# A helical minibinder at the surface of spore protease YyaC

A tryptophan marked one end of the binding site on spore protease YyaC from Paenibacillus. Beyond it lay a nonpolar patch of leucine and methionine side chains, bordered by charged residues. All the structures and binding effects described here came from computational prediction, and none was measured in a laboratory.

Target sequence: MQLNLFPPLDSRSAERRQKMAGAQLSGFLQSVAAAHPSEPIMFICIGTDRSTGDALGPLVGTRLRESGWTNVIGCLDEPCDSSNLEARLAELPENLLTIAIDACLGHPSTVGYYLAGNQPLLPAESVGMALPAVGRYSIAAVVNTNGPKPYWTLQTTSLRFVMKMAHELADAILQSFPGNRQE

Starting binder sequence: NDDDDDDEDQRIYLFFFRKRLRELAEHPDDAASLTEEDLEELAKAFGGHFDFAAVIRELERLQ

In the starting model, helix 1 of the 63-residue binder placed Ile12, Tyr13 and Phe16 on the patch formed by target Ala55, Leu59, Leu76, Leu159 and Met163. Further along, binder Lys19 and Glu23 formed salt bridges with target Asp49 and Arg50, respectively. Binder Leu34, in a loop, joined Asp38 and Glu41 of helix 3 around target Trp152, while binder Ala45 and Phe46 met target Leu159. Each variant was made from the baseline, meaning the best design up to that point, and compared with it.

## The contact face of helix 1

The first variant combined Asp9→Glu, Arg20→Val and Glu23→Ala, and was predicted to bind worse than the starting design. Binder Glu9 lay against target Met163 as the aspartate had. Binder Arg20 had only grazed target Arg50 and Gln155, and valine kept just a marginal contact with Gln155. The clearest change was at position 23, where alanine gave up the salt bridge to target Arg50. That loss may have contributed, although the mutations were not separated. None was kept.

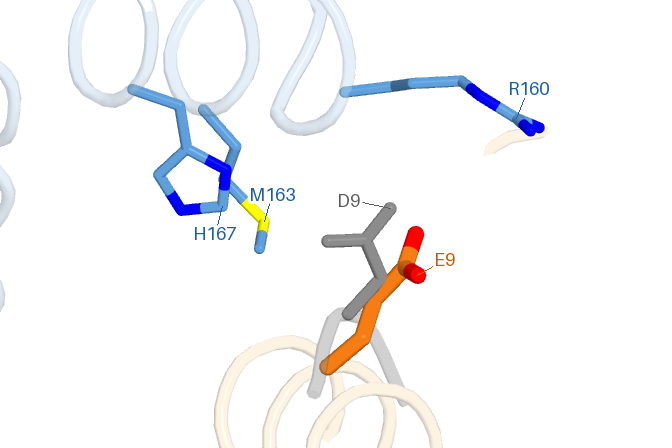
Asp9→Glu is shown beside target Arg160, Met163 and His167, with the old side chain in gray, the new one in orange and target residues in blue. Only one of the repeated predictions is pictured each time, with dashes for its possible hydrogen bonds; some don't hold up in repeat predictions, and the text doesn't count them.

Phe16→Leu alone decreased predicted affinity sharply. The binder's phenylalanine had reached target Asp49, Ala55, Leu76 and Leu159 at the centre of the site, whereas the leucine variant could not be placed reliably on the target. Since leucine is also nonpolar, hydrophobicity alone was apparently not enough here.

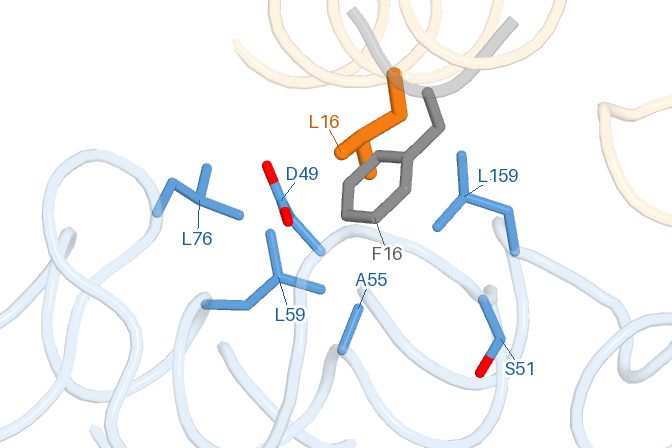
Phe16→Leu is shown among target Asp49, Ala55, Leu59, Leu76 and Leu159.

With Tyr13→Asn, predicted affinity was far lower than the baseline's. The tyrosine had rested on target Leu159 and Met163, and no dependable binding arrangement emerged without it. A short, polar amide probably could not cover these nonpolar side chains as the ring had.

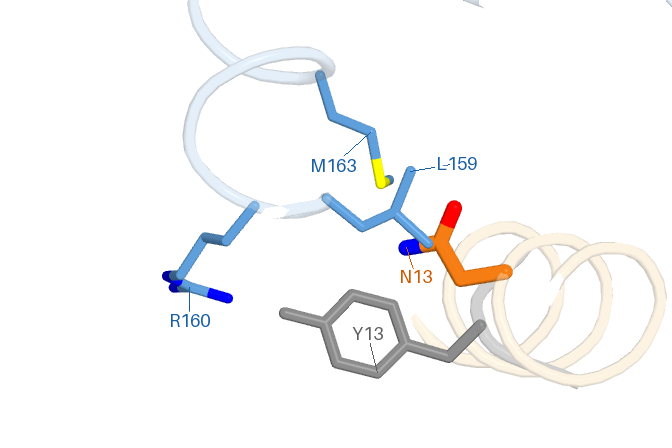
Tyr13→Asn is shown with target Leu159, Arg160 and Met163.

## The nonpolar patch and the Trp152 flank

A variant carrying Ile12→Val and Tyr13→Phe, with Leu42→Tyr in helix 3, was predicted to bind much worse. In the baseline, binder Ile12 touched target Leu59 and Met163 beside Tyr13, and binder Leu42 lay just within reach of target Trp152, Gln155 and Thr156. The mutations removed a carbon at position 12, removed a hydroxyl at 13 and added bulk at 42. The modelled complex was too uncertain to show which mattered.

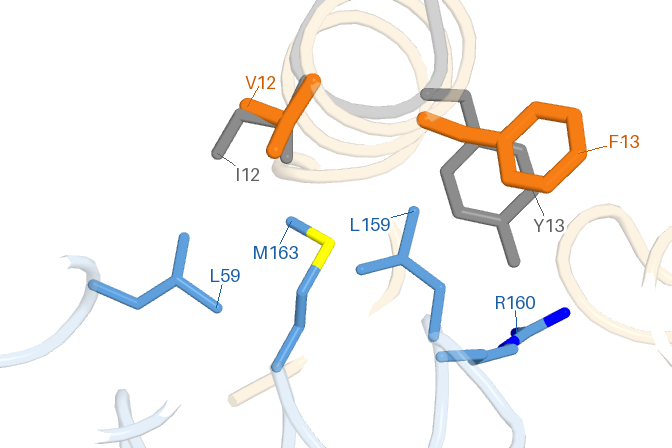
Ile12→Val and Tyr13→Phe are shown with target Leu59, Leu159, Arg160 and Met163.

Glu8→Lys, Tyr13→Glu and Arg20→Trp together greatly decreased predicted affinity, leaving the binder without a well-defined position. Lysine could in principle have relieved the repulsion between binder Glu8 and target Glu66. However, the variant also put a carboxylate where the tyrosine had covered target Leu159 and Met163, and a large ring at the lightly engaged position 20. Given the asparagine result, losing Tyr13 was a plausible contributor.

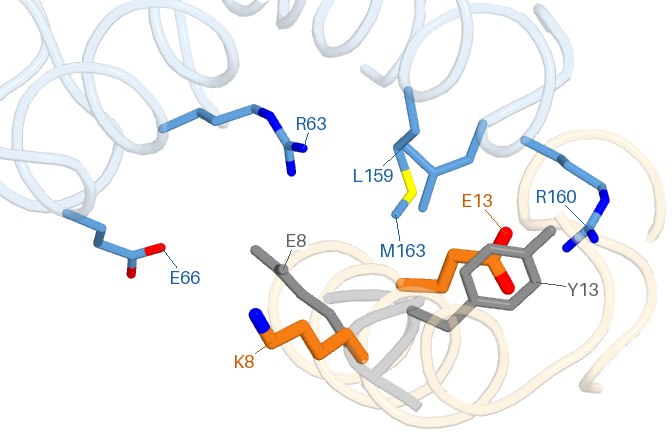
Tyr13→Glu and Glu8→Lys are shown with target Arg63, Glu66, Leu159, Arg160 and Met163.

The combination of Asp5→Leu, Asp6→Tyr, Ile12→Phe and Leu34→Phe was predicted to bind far worse. Binder Asp5 had only brushed target Arg63 and His167, and binder Asp6 had no consistent partner. The other mutations put rigid rings at established contacts, position 12 against target Leu59 and Met163 and position 34 against target Trp152. Crowding was possible at either, but there was no reliable complex in which to check it.

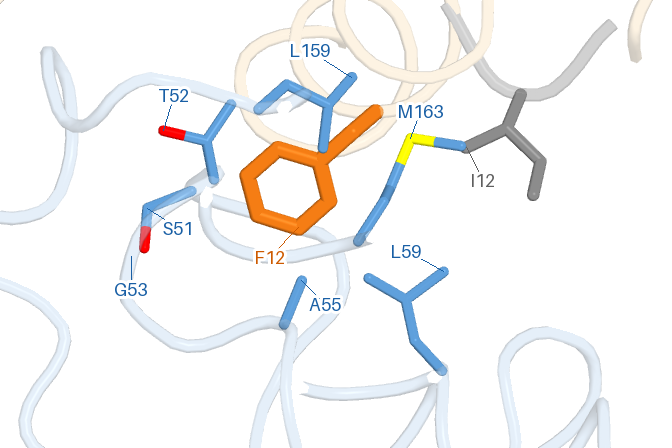
Ile12→Phe is shown near target Thr52, Ala55, Leu59, Leu159 and Met163.

## Helix 1 along the Asp49 and Arg50 loop

For Asp6→Ser, Phe16→Val and Glu23→Asp, predicted affinity was much lower, and the binding geometry was unresolved. Valine offered far less surface than the ring that had spanned the centre of the site. Aspartate kept the negative charge at binder position 23 but had less reach toward target Arg50. Either shortening could have played a part.

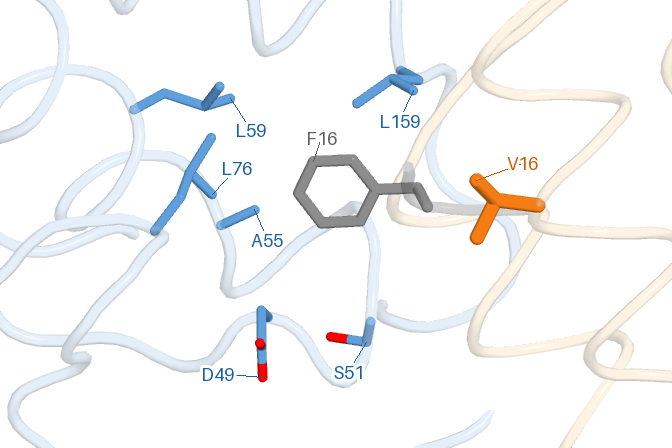
Phe16→Val is shown among target Asp49, Ala55, Leu59, Leu76 and Leu159.

Glu23→Ser on its own caused a large decrease in predicted affinity. The glutamate had lain against target Arg50 and paired with its charge, and the serine variant had no trustworthy placement. The starting design therefore seemed to depend on this residue. Serine both lacks the charge and is less favorable in a helix, so the salt bridge may not have been the whole explanation.

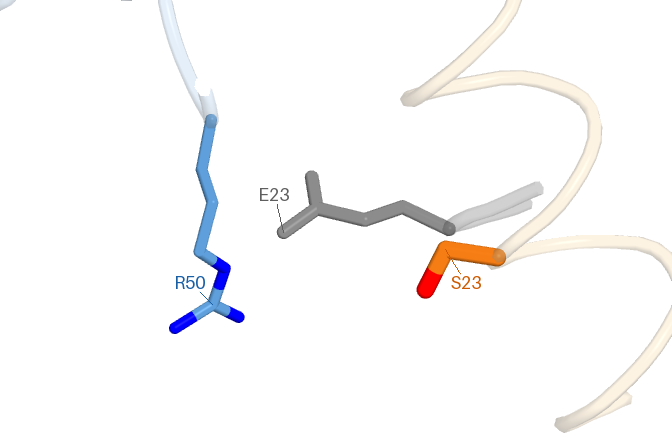
Glu23→Ser is shown beside target Arg50.

Asp6→Ser, Phe16→Ile and Glu23→Gly gave a variant predicted to bind far worse, again with no clear binding mode. It lost both the central ring and the acidic partner of target Arg50, and glycine tends to loosen helices. Because a mutation at binder position 23 alone had been very costly, this result said little about isoleucine at 16.

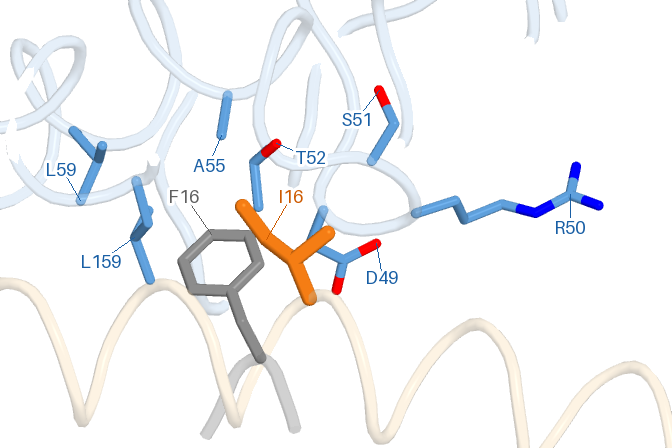
Phe16→Ile is shown with target Asp49, Thr52, Ala55, Leu59 and Leu159.

## The polar rim and Leu76

Glu8→Met, Asp9→Asn, Arg11→Gln and Phe15→Met left predicted affinity about the same. Binder Met8 removed the like charge near target Glu66 but found no partner, and binder Gln11 lost the arginine's faint contact with that glutamate. Binder Asn9 still met target Met163. At position 15, methionine lay on target Leu76, whereas phenylalanine had lain on Asp49. Elsewhere, binder Leu42 settled against target Thr156. The mutated positions seemed tolerant, though gains and losses may have cancelled, and the starting design remained the baseline.

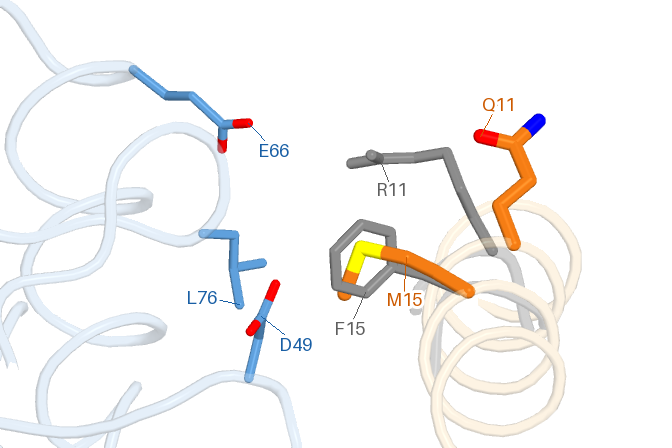
Phe15→Met and Arg11→Gln are shown with target Asp49, Glu66 and Leu76.

With Asp9→Glu, Phe15→His and Arg22→Glu, predicted affinity increased. Binder His15 kept a ring against target Asp49, added a hydrogen bond to it and also reached target Leu76. Histidine can donate a hydrogen bond to a carboxylate, which probably suited this border between polar and nonpolar surface better than phenylalanine did. The longer binder Glu9 stayed on target Met163 and formed a salt bridge with target Arg160, a pairing absent when the first variant carried the same mutation. Binder position 22 had no lasting target contact before or after, while Leu42 again met target Thr156. The gain could not be assigned to one mutation, and all three entered the new baseline.

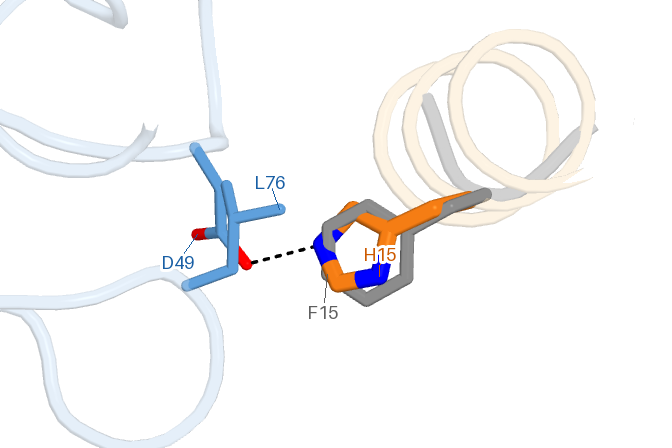
Phe15→His is shown with target Asp49 and Leu76.

Phe16→Ile, now made alone, was predicted to bind better and was carried forward. The baseline phenylalanine touched target Asp49, Thr52, Ala55, Leu76 and Leu159, of which isoleucine retained only the leucines. Its neighbors adjusted: binder Ile12 reached target Leu76, and binder His15 hydrogen-bonded to that residue's backbone. Binder Lys19 came against target Arg50 but lost its salt bridge to Asp49. The compact, β-branched side chain may have let the helix seat more favorably. Leucine, valine and the earlier isoleucine had all been tried on the starting design, so both shape and surrounding sequence could account for the contrast.

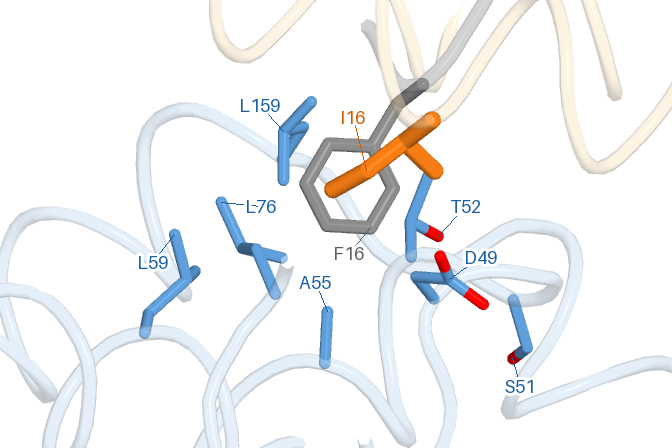
Phe16→Ile is shown among target Asp49, Thr52, Ala55, Leu59, Leu76 and Leu159.

## Around Trp152, Glu66 and Arg50

Tyr13→Arg, together with Asp38→Val and Glu41→Thr in helix 3, gave far lower predicted affinity. Both acidic binder residues had lain against target Trp152, and Glu41 had also hydrogen-bonded to it and touched target Thr156. Their β-branched replacements are poorer helix formers, while arginine brought a charge to the position covering target Leu159 and Met163. Either region may have suffered, but the variant could not be positioned with confidence and was dropped.

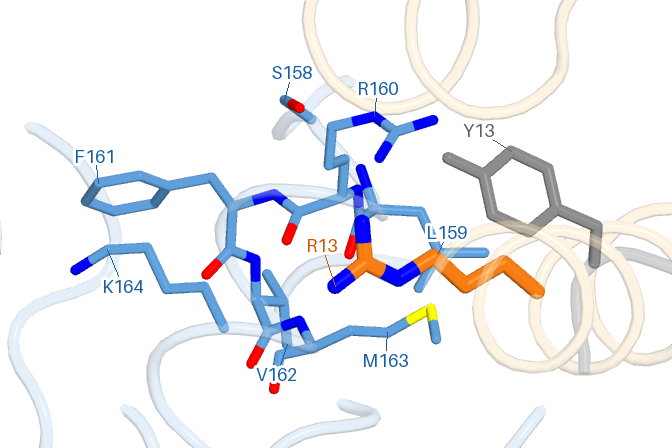
Tyr13→Arg is shown with target Leu159, Arg160, Met163 and their neighbors.

Predicted affinity for Glu8→Arg, Arg20→Val, Glu23→Ala and His27→Arg was higher, and this variant became the baseline. Binder Arg8 turned the repulsion at target Glu66 into a salt bridge. In the preceding baseline, binder Arg20 had hydrogen-bonded to target Gln155; valine instead nestled against target Arg50 and Ser51. Binder Ala23 stayed in contact with Arg50, and loop position 27 remained free of the target. Elsewhere, binder Tyr13 gained a hydrogen bond to the backbone of target Arg160, binder Ile16 reached target Thr52, and binder Glu9 left target Met163.

Val20 and Ala23 had also appeared in the unfavorable first variant. By this stage, however, Glu23 no longer formed its salt bridge, so replacing it may have cost less. The individual contributions remained unseparated.

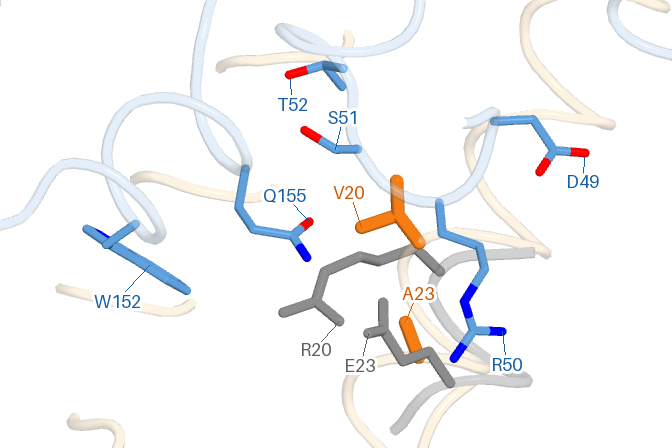
Arg20→Val and Glu23→Ala are shown with target Asp49, Arg50, Ser51, Trp152 and Gln155.

## Aliphatic side chains of helix 1

Ile12→Asp decreased predicted affinity steeply and was not kept. The isoleucine had rested on target Leu76 and Met163. In the variant, the binder shifted on the target, and Asp12 formed a salt bridge with target Arg50 instead. The nonpolar patch probably could not accommodate a carboxylate, and the new ion pair did not appear to compensate for the lost arrangement.

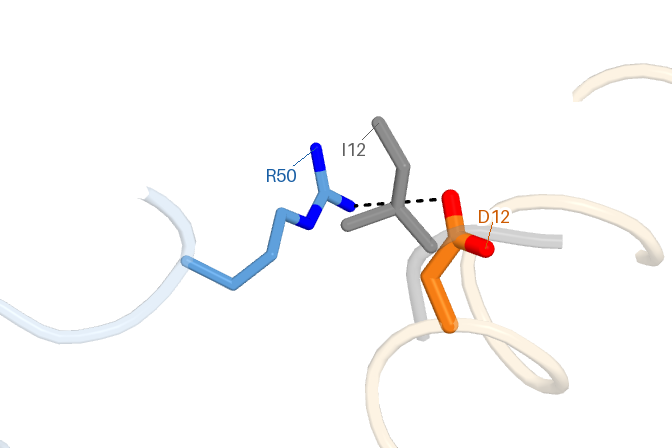
Ile12→Asp is shown with target Arg50.

The Leu24→Gln variant was predicted to bind much worse, and no credible complex was obtained. Binder Leu24 had made no persistent contact with the target, so the interface did not explain the result. The leucine may instead have supported the binder's own fold.

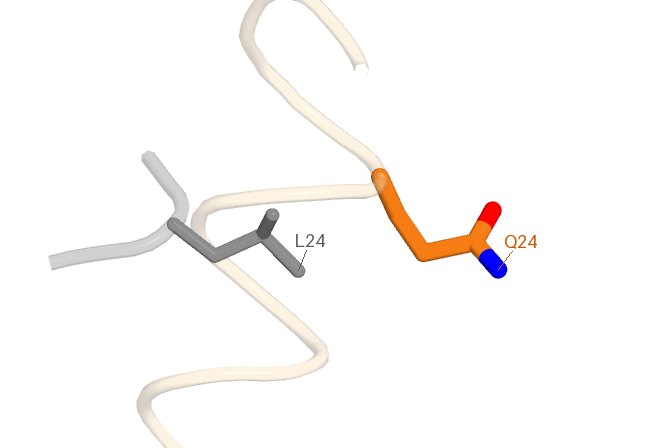
Leu24→Gln is shown with no target residue near enough to be drawn.

## The interface as a whole

The best design carried Glu8→Arg, Asp9→Glu, Phe15→His, Phe16→Ile, Arg20→Val, Arg22→Glu, Glu23→Ala and His27→Arg. It was predicted to bind far better than the starting design. In its confidently modelled interface, binder Glu26 supplied a salt bridge to target Arg50.

Final binder sequence: NDDDDDDREQRIYLHIFRKVLEALAERPDDAASLTEEDLEELAKAFGGHFDFAAVIRELERLQ

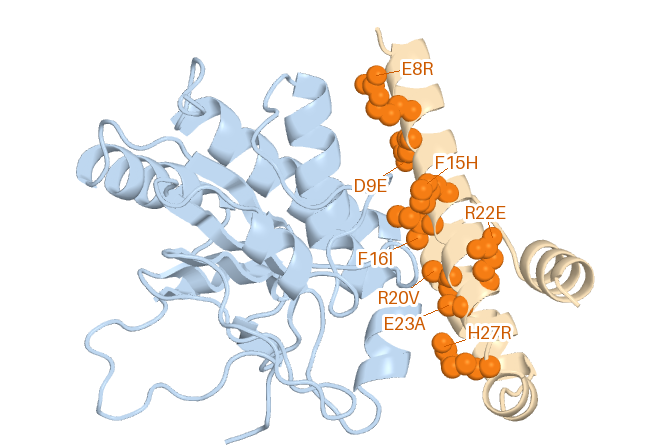
The final complex is shown with the target in pale blue, the binder in pale orange and the side chains that differ from the start as orange spheres.

The predictions favored a nonpolar centre on helix 1: binder Ile12 on target Leu76 and Met163, binder Tyr13 on target Leu159 and Met163, and binder Ile16 among target Thr52, Leu59, Leu76 and Leu159. Around it, they favored combinations with a positive residue at 8 facing target Glu66, a hydrogen-bonding ring at 15 facing target Asp49, and small nonpolar residues at 20 and 23 against target Arg50, with an acidic partner for that arginine nearby. On the other flank, the best design retained Leu34, Asp38 and the hydrogen-bonding Glu41 around target Trp152. Nonpolar binder Leu42, Ala45 and Phe46 covered target Thr156, Thr52 and Leu159, with a backbone hydrogen bond from Ala45 to Leu159, although none of these flank positions was tested alone.

The predictions argued against an acidic residue at binder position 12, replacing Tyr13, and making Leu24 polar. They also called for caution at positions 16 and 23, where the same mutation appeared in both favorable and unfavorable variants, and especially against removing Glu23 while it provided the salt bridge to target Arg50.